# Fitting an antibody to a helical patch on a NIPSNAP family protein

How does a binder cover a greasy patch that is bordered by charges of both signs? That is the problem posed by this site on a NIPSNAP family protein from Rhodobacterales. Its helices display methionine, leucine, alanine and proline beside arginine, glutamate and aspartate, and charged groups are costly to take out of water unless they find a partner.

The binder is an antibody Fv. None of these designs has been made or assayed, and all structures and outcomes are computed. Residues are numbered sequentially along each chain, not by an antibody convention.

Target sequence: MLTCIIQYQIAHHKRAQFQTYARMWGEAIPRNGAELRGYFAPHEGSATLGYGIYDIPSLAEYEAYRARLAQDPLARAAFDLARDEQLLIREDRTFLHRIDRA

Starting design: VH: QVQLVQSGAEVKKPGSSVKVSCEASGVTLRNSHVSWVRQAPGQGLEWMGGIFVKFEYANYAQKFQGRVTITADGLTSTVYMELSRLRSEDTAVYFCARGADDDTRIFFELDIWGQGTMVTVSA VL: DIQMTQSPSSLSASVGDRVTITCRASQSIGDSLNWYQQKPGKAPSLLIFSANKLESGVPSRFSGSGSGTDFTLTISSLQPEDFATYYCQQDYRYTFTFGQGTKVEIK

Co-folded model of the target and the binder:
């Protein structure tokens, strides 16, 4: 089981658009087979730092998940929103394994 | 019975605006993408824009950007299309149409169509 | 925008004929191609989605094929109720564009 953490640098004045983007991914991620942990927007501190976090069984499943996203109308619309609004300055994706509790 | 019912025909002057309504019955639009498609007399179909009702997120064809606004009332299952600065070439039948959905997925293929609303723009 | 080009723009056929209509996209759209039928004075109706999937209630004489840029709608044995205008449409990317239409007329 892997955890994917997406760190977003959100463009200034685009927080409302990020909320829409995050809500769309909130449906698209689970329907394409990943386990959504959540989306997180700036509250205090950084005004531009956001996160999307989900679990996926393996990198092989991640590749299959990406193929399903490419065919999902909602996921494609979310990608279009980010591009057309110039929503994201930066997007960093890191795959981590969970260290089990003792 | 599932259907989309649109508001009645309109005659408008150039430079004015028109607002067409599209109300669902027998189905909710909450989990749907709703498109507006127009057809000028003797012409083909032209996609104008659409809205993800749940997310209140609309996209418009470039040709109509700045003149068209699509809004929705998810509670009443009604979608609206407003076209401003009307010209004679905007004379057309305007259709609303639902993208298919099954409560877990939103699709773009238009499986339920309204009856159409004729908008005539003449001086 | 992705341009959708239908061929032919019109055709004449007799009841029982096999009819083939083609649609070409200006760039690859995978299988994100829908087909609609429209009769005079009526709203369009969905026939085929995802290039080759038949909408519920549509007769099995209708079929779709193709992927990428080249798509085909086939009516295996034309019936009197099939005389109409047919449109392809891509829903791969905004703006969701239609082909110009193909009118199928009685010979």
């Amino acid at each position: 089981m892997l955890t994917c953490i997406i760190q977003y640098q959100i463009a200034h004045h685009k927080r409302a658009q990020f909320q829409t983007y995050a809500r769309m991914w909130g449906e698209a991620i689970p329907r394409n087979g990943a386990e959504l942990r959540g989306y997180f927007a700036p509250h205090e501190g950084s005004a531009t730092l956001g996160y999307g976090i989900y679990d996926i069984p393996s990198l092989a499943e991640y590749e299959a998940y990406r193929a399903r996203l490419a065919q999902d109308p909602l996921a494609r619309a979310a990608f279009d929103l980010a591009r057309d609004e110039q929503l994201l300055i930066r997007e960093d994706r890191t795959f981590l394994h969970r260290i089990d509790r003792a | 019975q599932v259907q989309l019912v649109q508001s009645g025909a309109e005659v408008k002057k150039p430079g004015s605006s028109v607002k067409v309504s599209c109300e669902a019955s027998g189905v909710t639009l909450r989990n749907s993408h709703v498109s507006w498609v127009r057809q000028a007399p003797g012409q083909g179909l032209e996609w104008m824009g659409g809205i993800f009702v749940k997310f209140e997120y609309a996209n418009y064809a470039q040709k109509f950007q700045g003149r068209v606004t699509i809004t929705a009332d998810g509670l009443t299952s009604t979608v609206y299309m407003e076209l401003s600065r009307l010209r004679s070439e905007d004379t057309a039948v305007y259709f609303c149409a639902r993208g298919a959905d099954d409560d877990t997925r939103i699709f773009f293929e238009l499986d339920i169509w309204g009856q159409g609303t004729m908008v005539t723009v003449s001086a | 925008d992705i341009q959708m080009t239908q061929s032919p723009s019109s055709l004449s056929a007799s009841v029982g004929d096999r009819v083939t209509i083609t649609c070409r996209a200006s760039q690859s759209i995978g299988d994100s191609l829908n087909w609609y039928q429209q009769k005079p004075g009526k709203a369009p109706s969905l026939l085929i989605f995802s290039a080759n999937k038949l909408e519920s209630g549509v007769p099995s004489r209708f079929s779709g094929s193709g992927s990428g840029t080249d798509f085909t709608l086939t009516i295996s044995s034309l019936q009197p109720e099939d005389f109409a205008t047919y449109y392809c449409q891509q829903d791969y990317r905004y703006t969701f564009t239609f082909g110009q239409g193909t009118k199928v007329e009685i010979k």

At the start, heavy-chain Phe52, Phe55 and Tyr57 of CDR-H2 cover the target's Met24, Leu74, Ala77 and Leu81, while heavy-chain Lys54 forms a salt bridge with target Glu27. CDR-H3 lies against target Arg31 and Pro73, and the CDR-L3 backbone hydrogen-bonds to target Arg76. Each round mutates the incumbent, the best design so far, and is compared with it.

## CDR-H3 and the neighbouring aromatic residues

Round 1 puts proline in place of heavy-chain Ile106 and scores level with the incumbent. Both residues only graze target Arg31 and Pro73, and the loop appears to tolerate proline's restricted backbone.

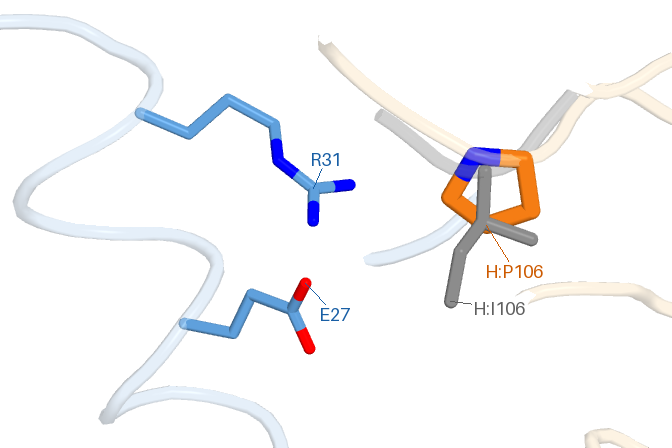
Proline (orange) in place of heavy-chain Ile106 (gray), with target Glu27 and Arg31 (blue). Only one of the repeated predictions is pictured each time, with dashes for its possible hydrogen bonds; only those that persist from model to model count as bonds in the text.

In round 2, leucine in place of heavy-chain Ile106 leaves predicted binding much as it was. Moving the side chain's branch adds only a faint contact with target Asp72.

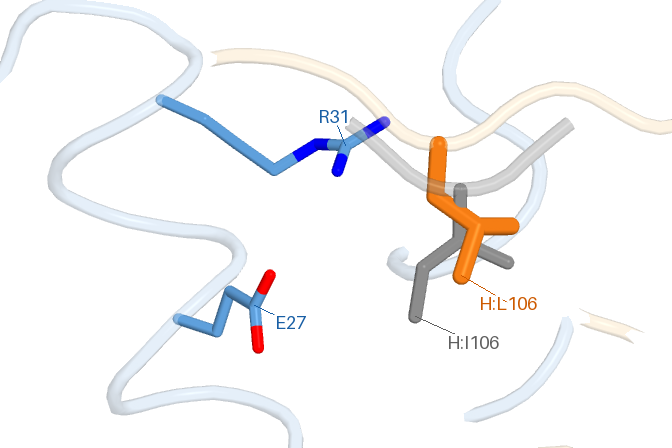
Leucine in place of heavy-chain Ile106, beside target Glu27 and Arg31.

Round 3 combines phenylalanine in place of heavy-chain Tyr57 with histidine in place of heavy-chain Phe108, and scores about the same. Phe57 keeps target Met24 and Leu81 and adds Thr20, while His108 rests on target Pro73 as its predecessor did. Unless the two effects cancel, the tyrosine hydroxyl seems dispensable.

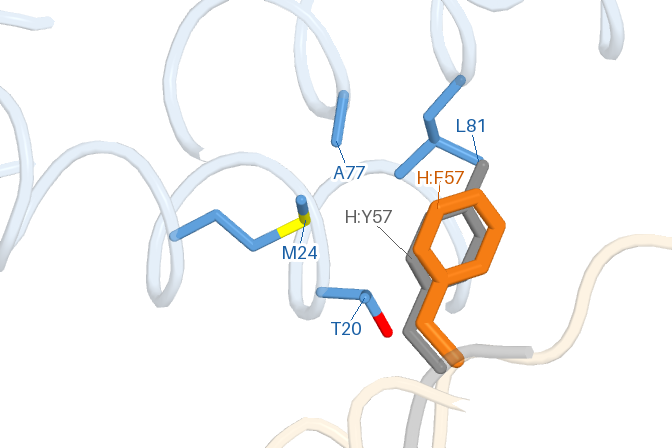
Phenylalanine in place of heavy-chain Tyr57, with target Thr20, Met24, Ala77 and Leu81.

Threonine in place of heavy-chain Ile106, in round 4, makes no appreciable difference to predicted binding. This polar residue skims target Arg31 and Pro73 just as isoleucine does. The starting design remains the incumbent.

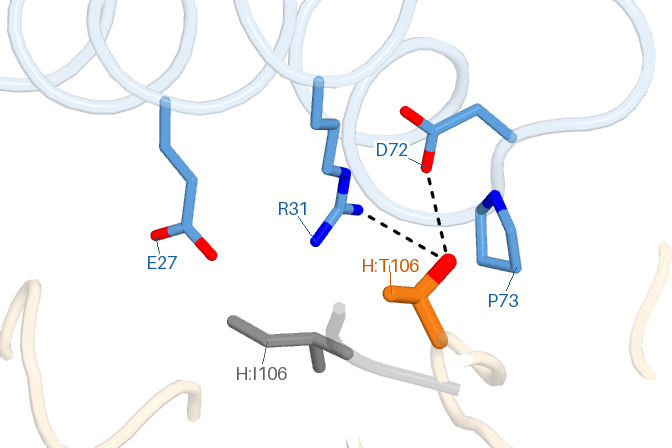
Threonine in place of heavy-chain Ile106, with target Glu27, Arg31, Asp72 and Pro73.

Round 5 brings isoleucine in place of heavy-chain Asp102 and phenylalanine in place of light-chain Tyr94, and the pair is predicted to improve binding. Where Tyr94 hardly reached target Ala77 and Asp80, Phe94 sits against both and makes a backbone hydrogen bond to Asp80. Heavy-chain Phe52 gains target Met24, although light-chain Asp91 loses its backbone bond to target Arg76. Neither residue at heavy-chain 102 contacts the target steadily, but removing a charge could alter the loop. This round cannot divide the credit, and both mutations are carried forward.

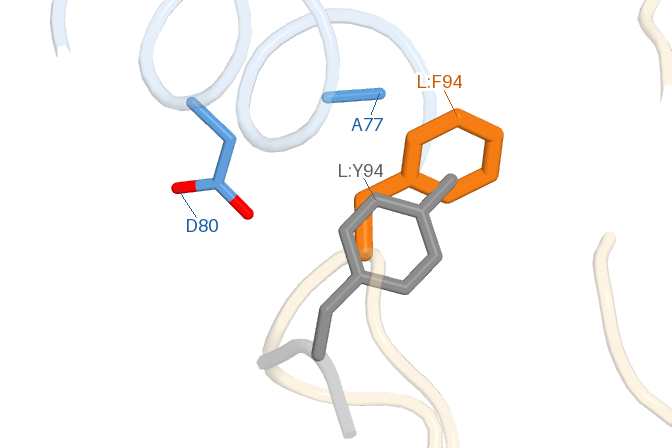
Phenylalanine in place of light-chain Tyr94, with target Ala77 and Asp80.

With valine in place of heavy-chain Ile106, round 6 scores on a par with the new incumbent and is not kept. A glancing contact with target Arg31 gives way to one with Pro73, so this side chain still has little to hold.

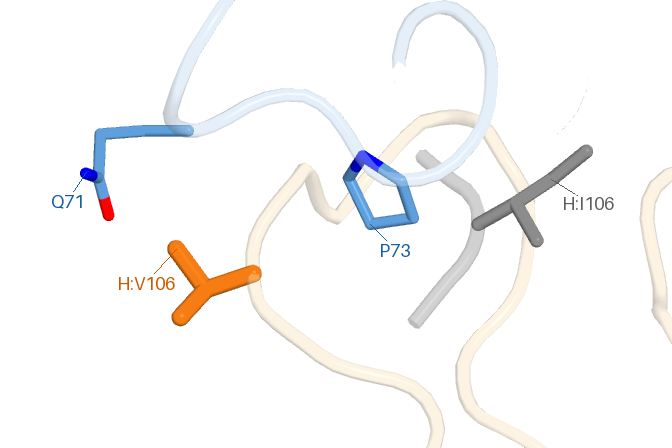
Valine in place of heavy-chain Ile106 near target Gln71 and Pro73, with the old binder overlaid on the new pose.

## The hydrophobic patch and its charged edge

Round 7 puts tyrosine in place of heavy-chain Phe52, and the design is predicted to bind more weakly. Phenylalanine lay against target Met24, Leu74 and Ala77, whereas tyrosine keeps only Ala77. Light-chain Phe94 also loses its hold on target Ala77 and its bond to Asp80. The likely difficulty is that the hydroxyl adds length and polarity in a nonpolar spot.

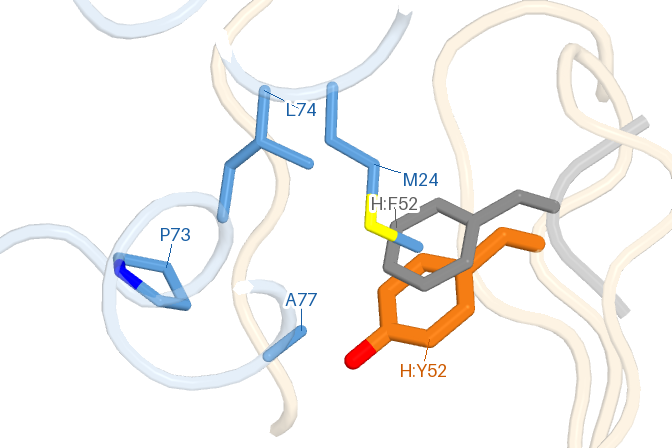
Tyrosine in place of heavy-chain Phe52, among target Met24, Pro73, Leu74 and Ala77.

Round 8, with tyrosine in place of heavy-chain Arg105, scores about even. Tyrosine removes a positive charge from beside target Arg31 and leans on both Arg31 and Glu27. However, heavy-chain Phe52 slips off target Ala77 and heavy-chain Phe55 off target Glu27, so gains and losses may offset each other. The incumbent stands.

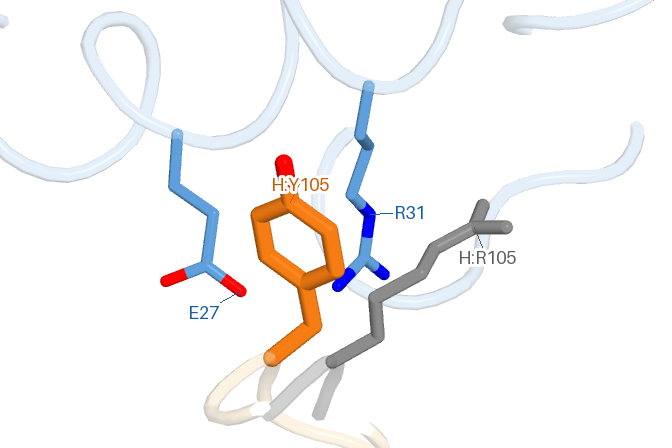
Tyrosine in place of heavy-chain Arg105, with target Glu27 and Arg31.

In round 9, alanine in place of heavy-chain Tyr57 together with leucine in place of heavy-chain Ile106 is predicted to impair binding. The ring covered target Thr20 and Leu81, while alanine merely brushes Thr20 and Met24. Leu106 stays peripheral and was neutral alone in the starting design, so the missing ring is the more probable cause.

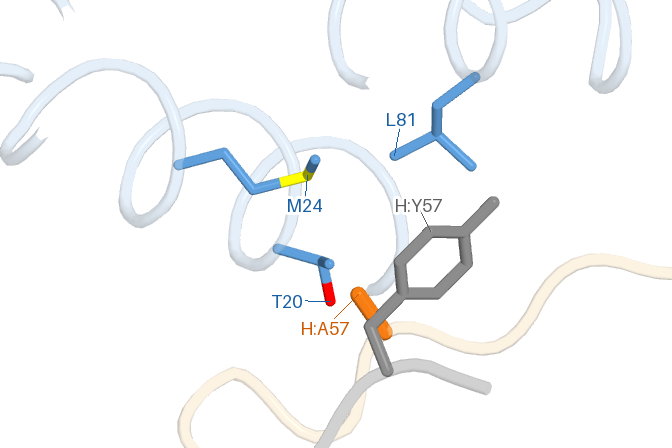
Alanine in place of heavy-chain Tyr57, with target Thr20, Met24 and Leu81.

Leucine in place of heavy-chain Phe52, in round 10, scores above the incumbent and is carried forward. Its own contacts do not explain this, since leucine only grazes target Met24 and Leu74. Light-chain Phe94 even loses the same contacts as in round 7. Elsewhere, heavy-chain Ile106 gains a backbone hydrogen bond to target Glu27, and the charge of heavy-chain Arg105 no longer lies close to target Arg31. Perhaps a smaller nonpolar residue lets the loops settle more comfortably.

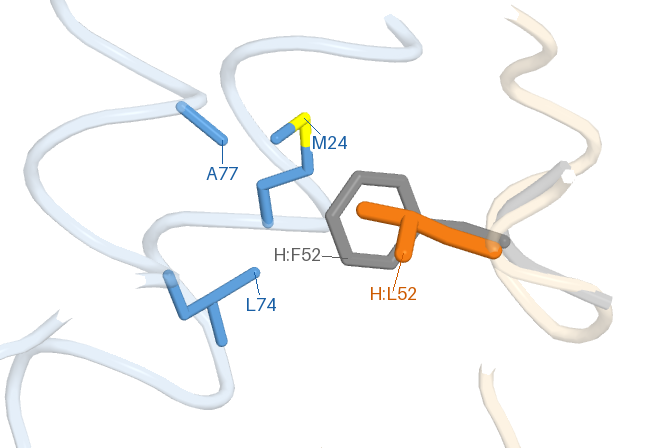
Leucine in place of heavy-chain Phe52, with target Met24, Leu74 and Ala77.

## The light chain at target Arg76 and Ala77

Round 11 restores tyrosine in place of light-chain Phe94, with predicted binding essentially unchanged. Tyrosine rests on target Ala77, which phenylalanine now scarcely reaches, and heavy-chain Arg105 again brings its charge near target Arg31. This neutral reversal suggests that heavy-chain Ile102 mattered more in round 5, though the background has since changed. Phe94 stays.

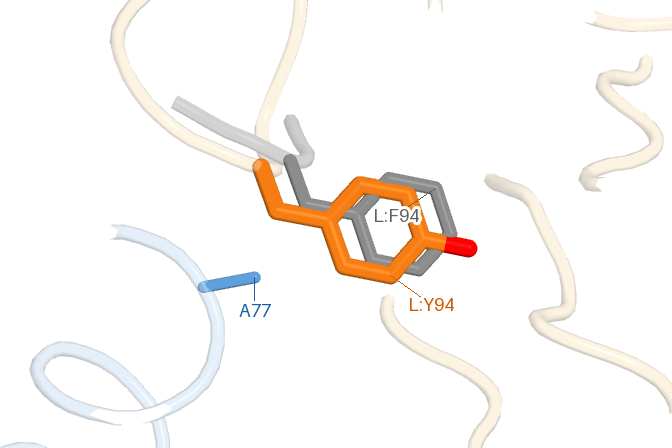
Tyrosine in place of light-chain Phe94, next to target Ala77.

Round 12 puts glutamine in place of light-chain Ser32, and the design is predicted to bind more tightly. Serine already hydrogen-bonds to target Arg76; glutamine keeps that bond and also lies against the arginine, plausibly because of its longer reach. Across the interface, heavy-chain Thr104 takes over hydrogen bonding to target Arg31 from heavy-chain Ile106, which also releases target Glu27. This design becomes the incumbent.

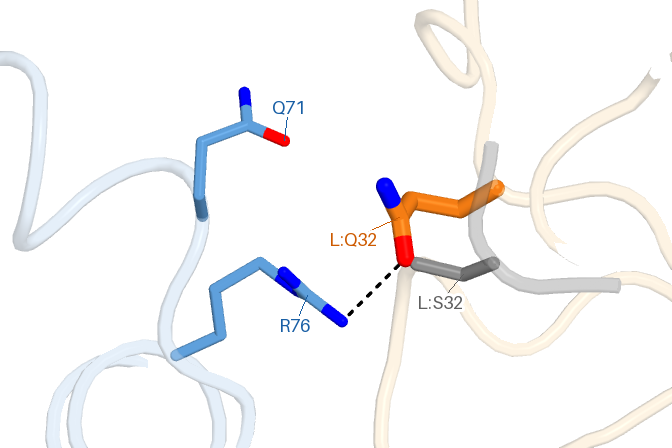
Glutamine in place of light-chain Ser32, with target Gln71 and Arg76.

## The heavy chain along target Thr20 to Arg31

Round 13 pairs lysine in place of heavy-chain Arg105 with lysine in place of light-chain Thr95, scores level, and is not kept. Lys105 contacts target Glu27 and Arg31 without the close approach of like charges, while light-chain position 95 has no lasting contact either way. Light-chain Gln32 trades its hydrogen bond to target Arg76 for contact with Pro73, hinting that this bond is replaceable.

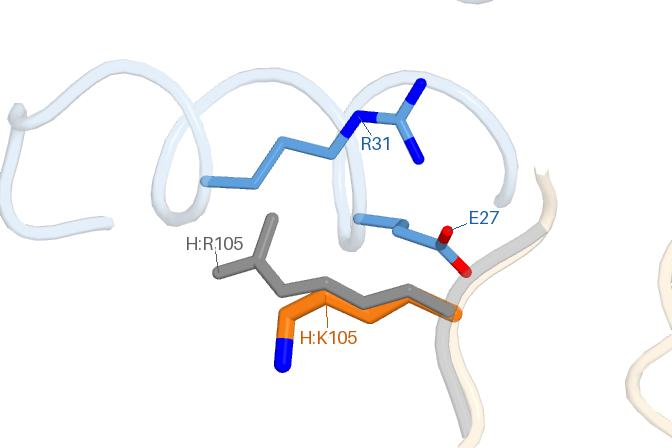
Lysine in place of heavy-chain Arg105 near target Glu27 and Arg31, with the old binder overlaid on the new pose.

In round 14, asparagine in place of heavy-chain Asp103 and lysine in place of heavy-chain Arg105 together score below the incumbent. Lys105 still lies on target Arg31, but Asn103 loses aspartate's slight contact with it. Heavy-chain Thr104 loses a hydrogen bond to that arginine, and light-chain Asp91 its backbone bond to target Arg76. Because Lys105 was tolerated in round 13, suspicion falls on removing the acid, which may temper the nearby positive charges. That mutation is never tried alone.

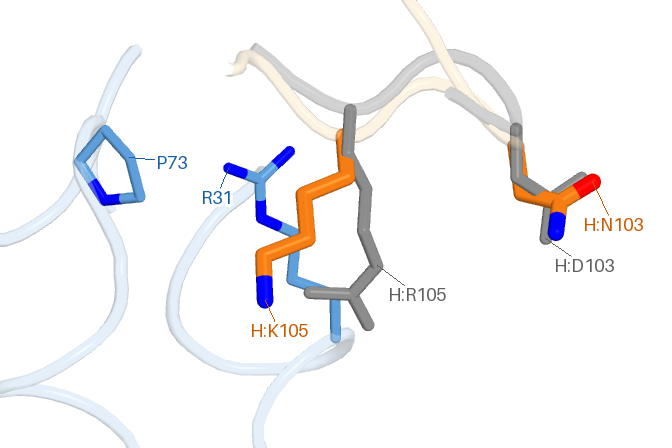
Lysine in place of heavy-chain Arg105 and asparagine in place of heavy-chain Asp103, with target Arg31 and Pro73.

Methionine in place of heavy-chain Tyr57, in round 15, is predicted to impair binding. It meets the same target residues, Thr20, Met24 and Leu81, so its partners alone do not explain the result. A flexible chain may cover them less well than a flat ring. Distant contacts shift too: heavy-chain Asp103 nears the like charge of target Glu27, heavy-chain Thr104 loses a bond to target Arg31, and light-chain Gln32 no longer lies against target Arg76.

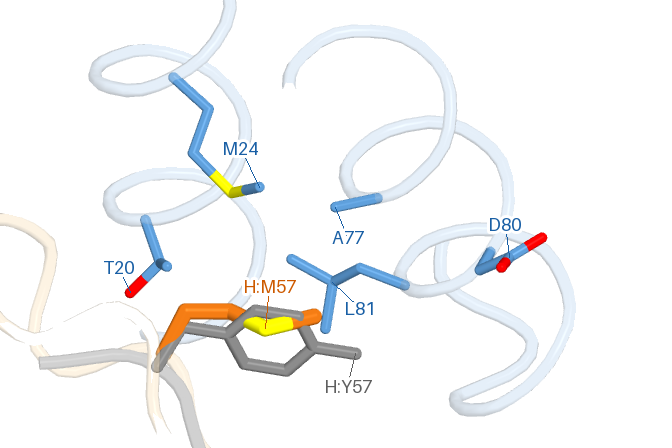
Methionine in place of heavy-chain Tyr57, with target Thr20, Met24, Ala77, Asp80 and Leu81.

## The whole interface

The best design is that of round 12, carrying heavy-chain Leu52 and Ile102 and light-chain Gln32 and Phe94. It scores far above the start, and its interface is predicted with moderate confidence.

Final design: VH: QVQLVQSGAEVKKPGSSVKVSCEASGVTLRNSHVSWVRQAPGQGLEWMGGILVKFEYANYAQKFQGRVTITADGLTSTVYMELSRLRSEDTAVYFCARGADIDTRIFFELDIWGQGTMVTVSA VL: DIQMTQSPSSLSASVGDRVTITCRASQSIGDQLNWYQQKPGKAPSLLIFSANKLESGVPSRFSGSGSGTDFTLTISSLQPEDFATYYCQQDYRFTFTFGQGTKVEIK

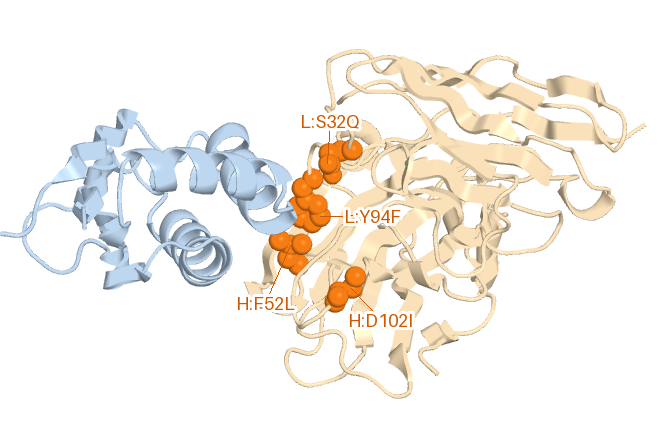
The final complex, with the target pale blue, the binder pale orange and the side chains that differ from the start as orange spheres.

Over the hydrophobic patch, the predictions favor an aromatic ring at heavy-chain 57, avoiding methionine and probably alanine. At heavy-chain 52 they favor leucine over phenylalanine and disfavor tyrosine. Heavy-chain Phe55 on the patch and heavy-chain Lys54 opposite target Glu27 also carry the modelled interface, though neither is varied, and a ring at heavy-chain 108 covers target Pro73.

Along the charged border, they favor glutamine's long polar side chain at light-chain 32, which joins the CDR-L3 backbone around target Arg76. Light-chain Arg93 pairs with target Asp80, and light-chain 94 accepts phenylalanine or tyrosine. Near target Arg31, where heavy-chain Thr104 supplies hydrogen bonds, they tentatively favor isoleucine at heavy-chain 102 and keeping the acid at 103. Easing the apparent repulsion at heavy-chain 105 brings no predicted gain by itself, and heavy-chain 106 tolerates every replacement tried alone.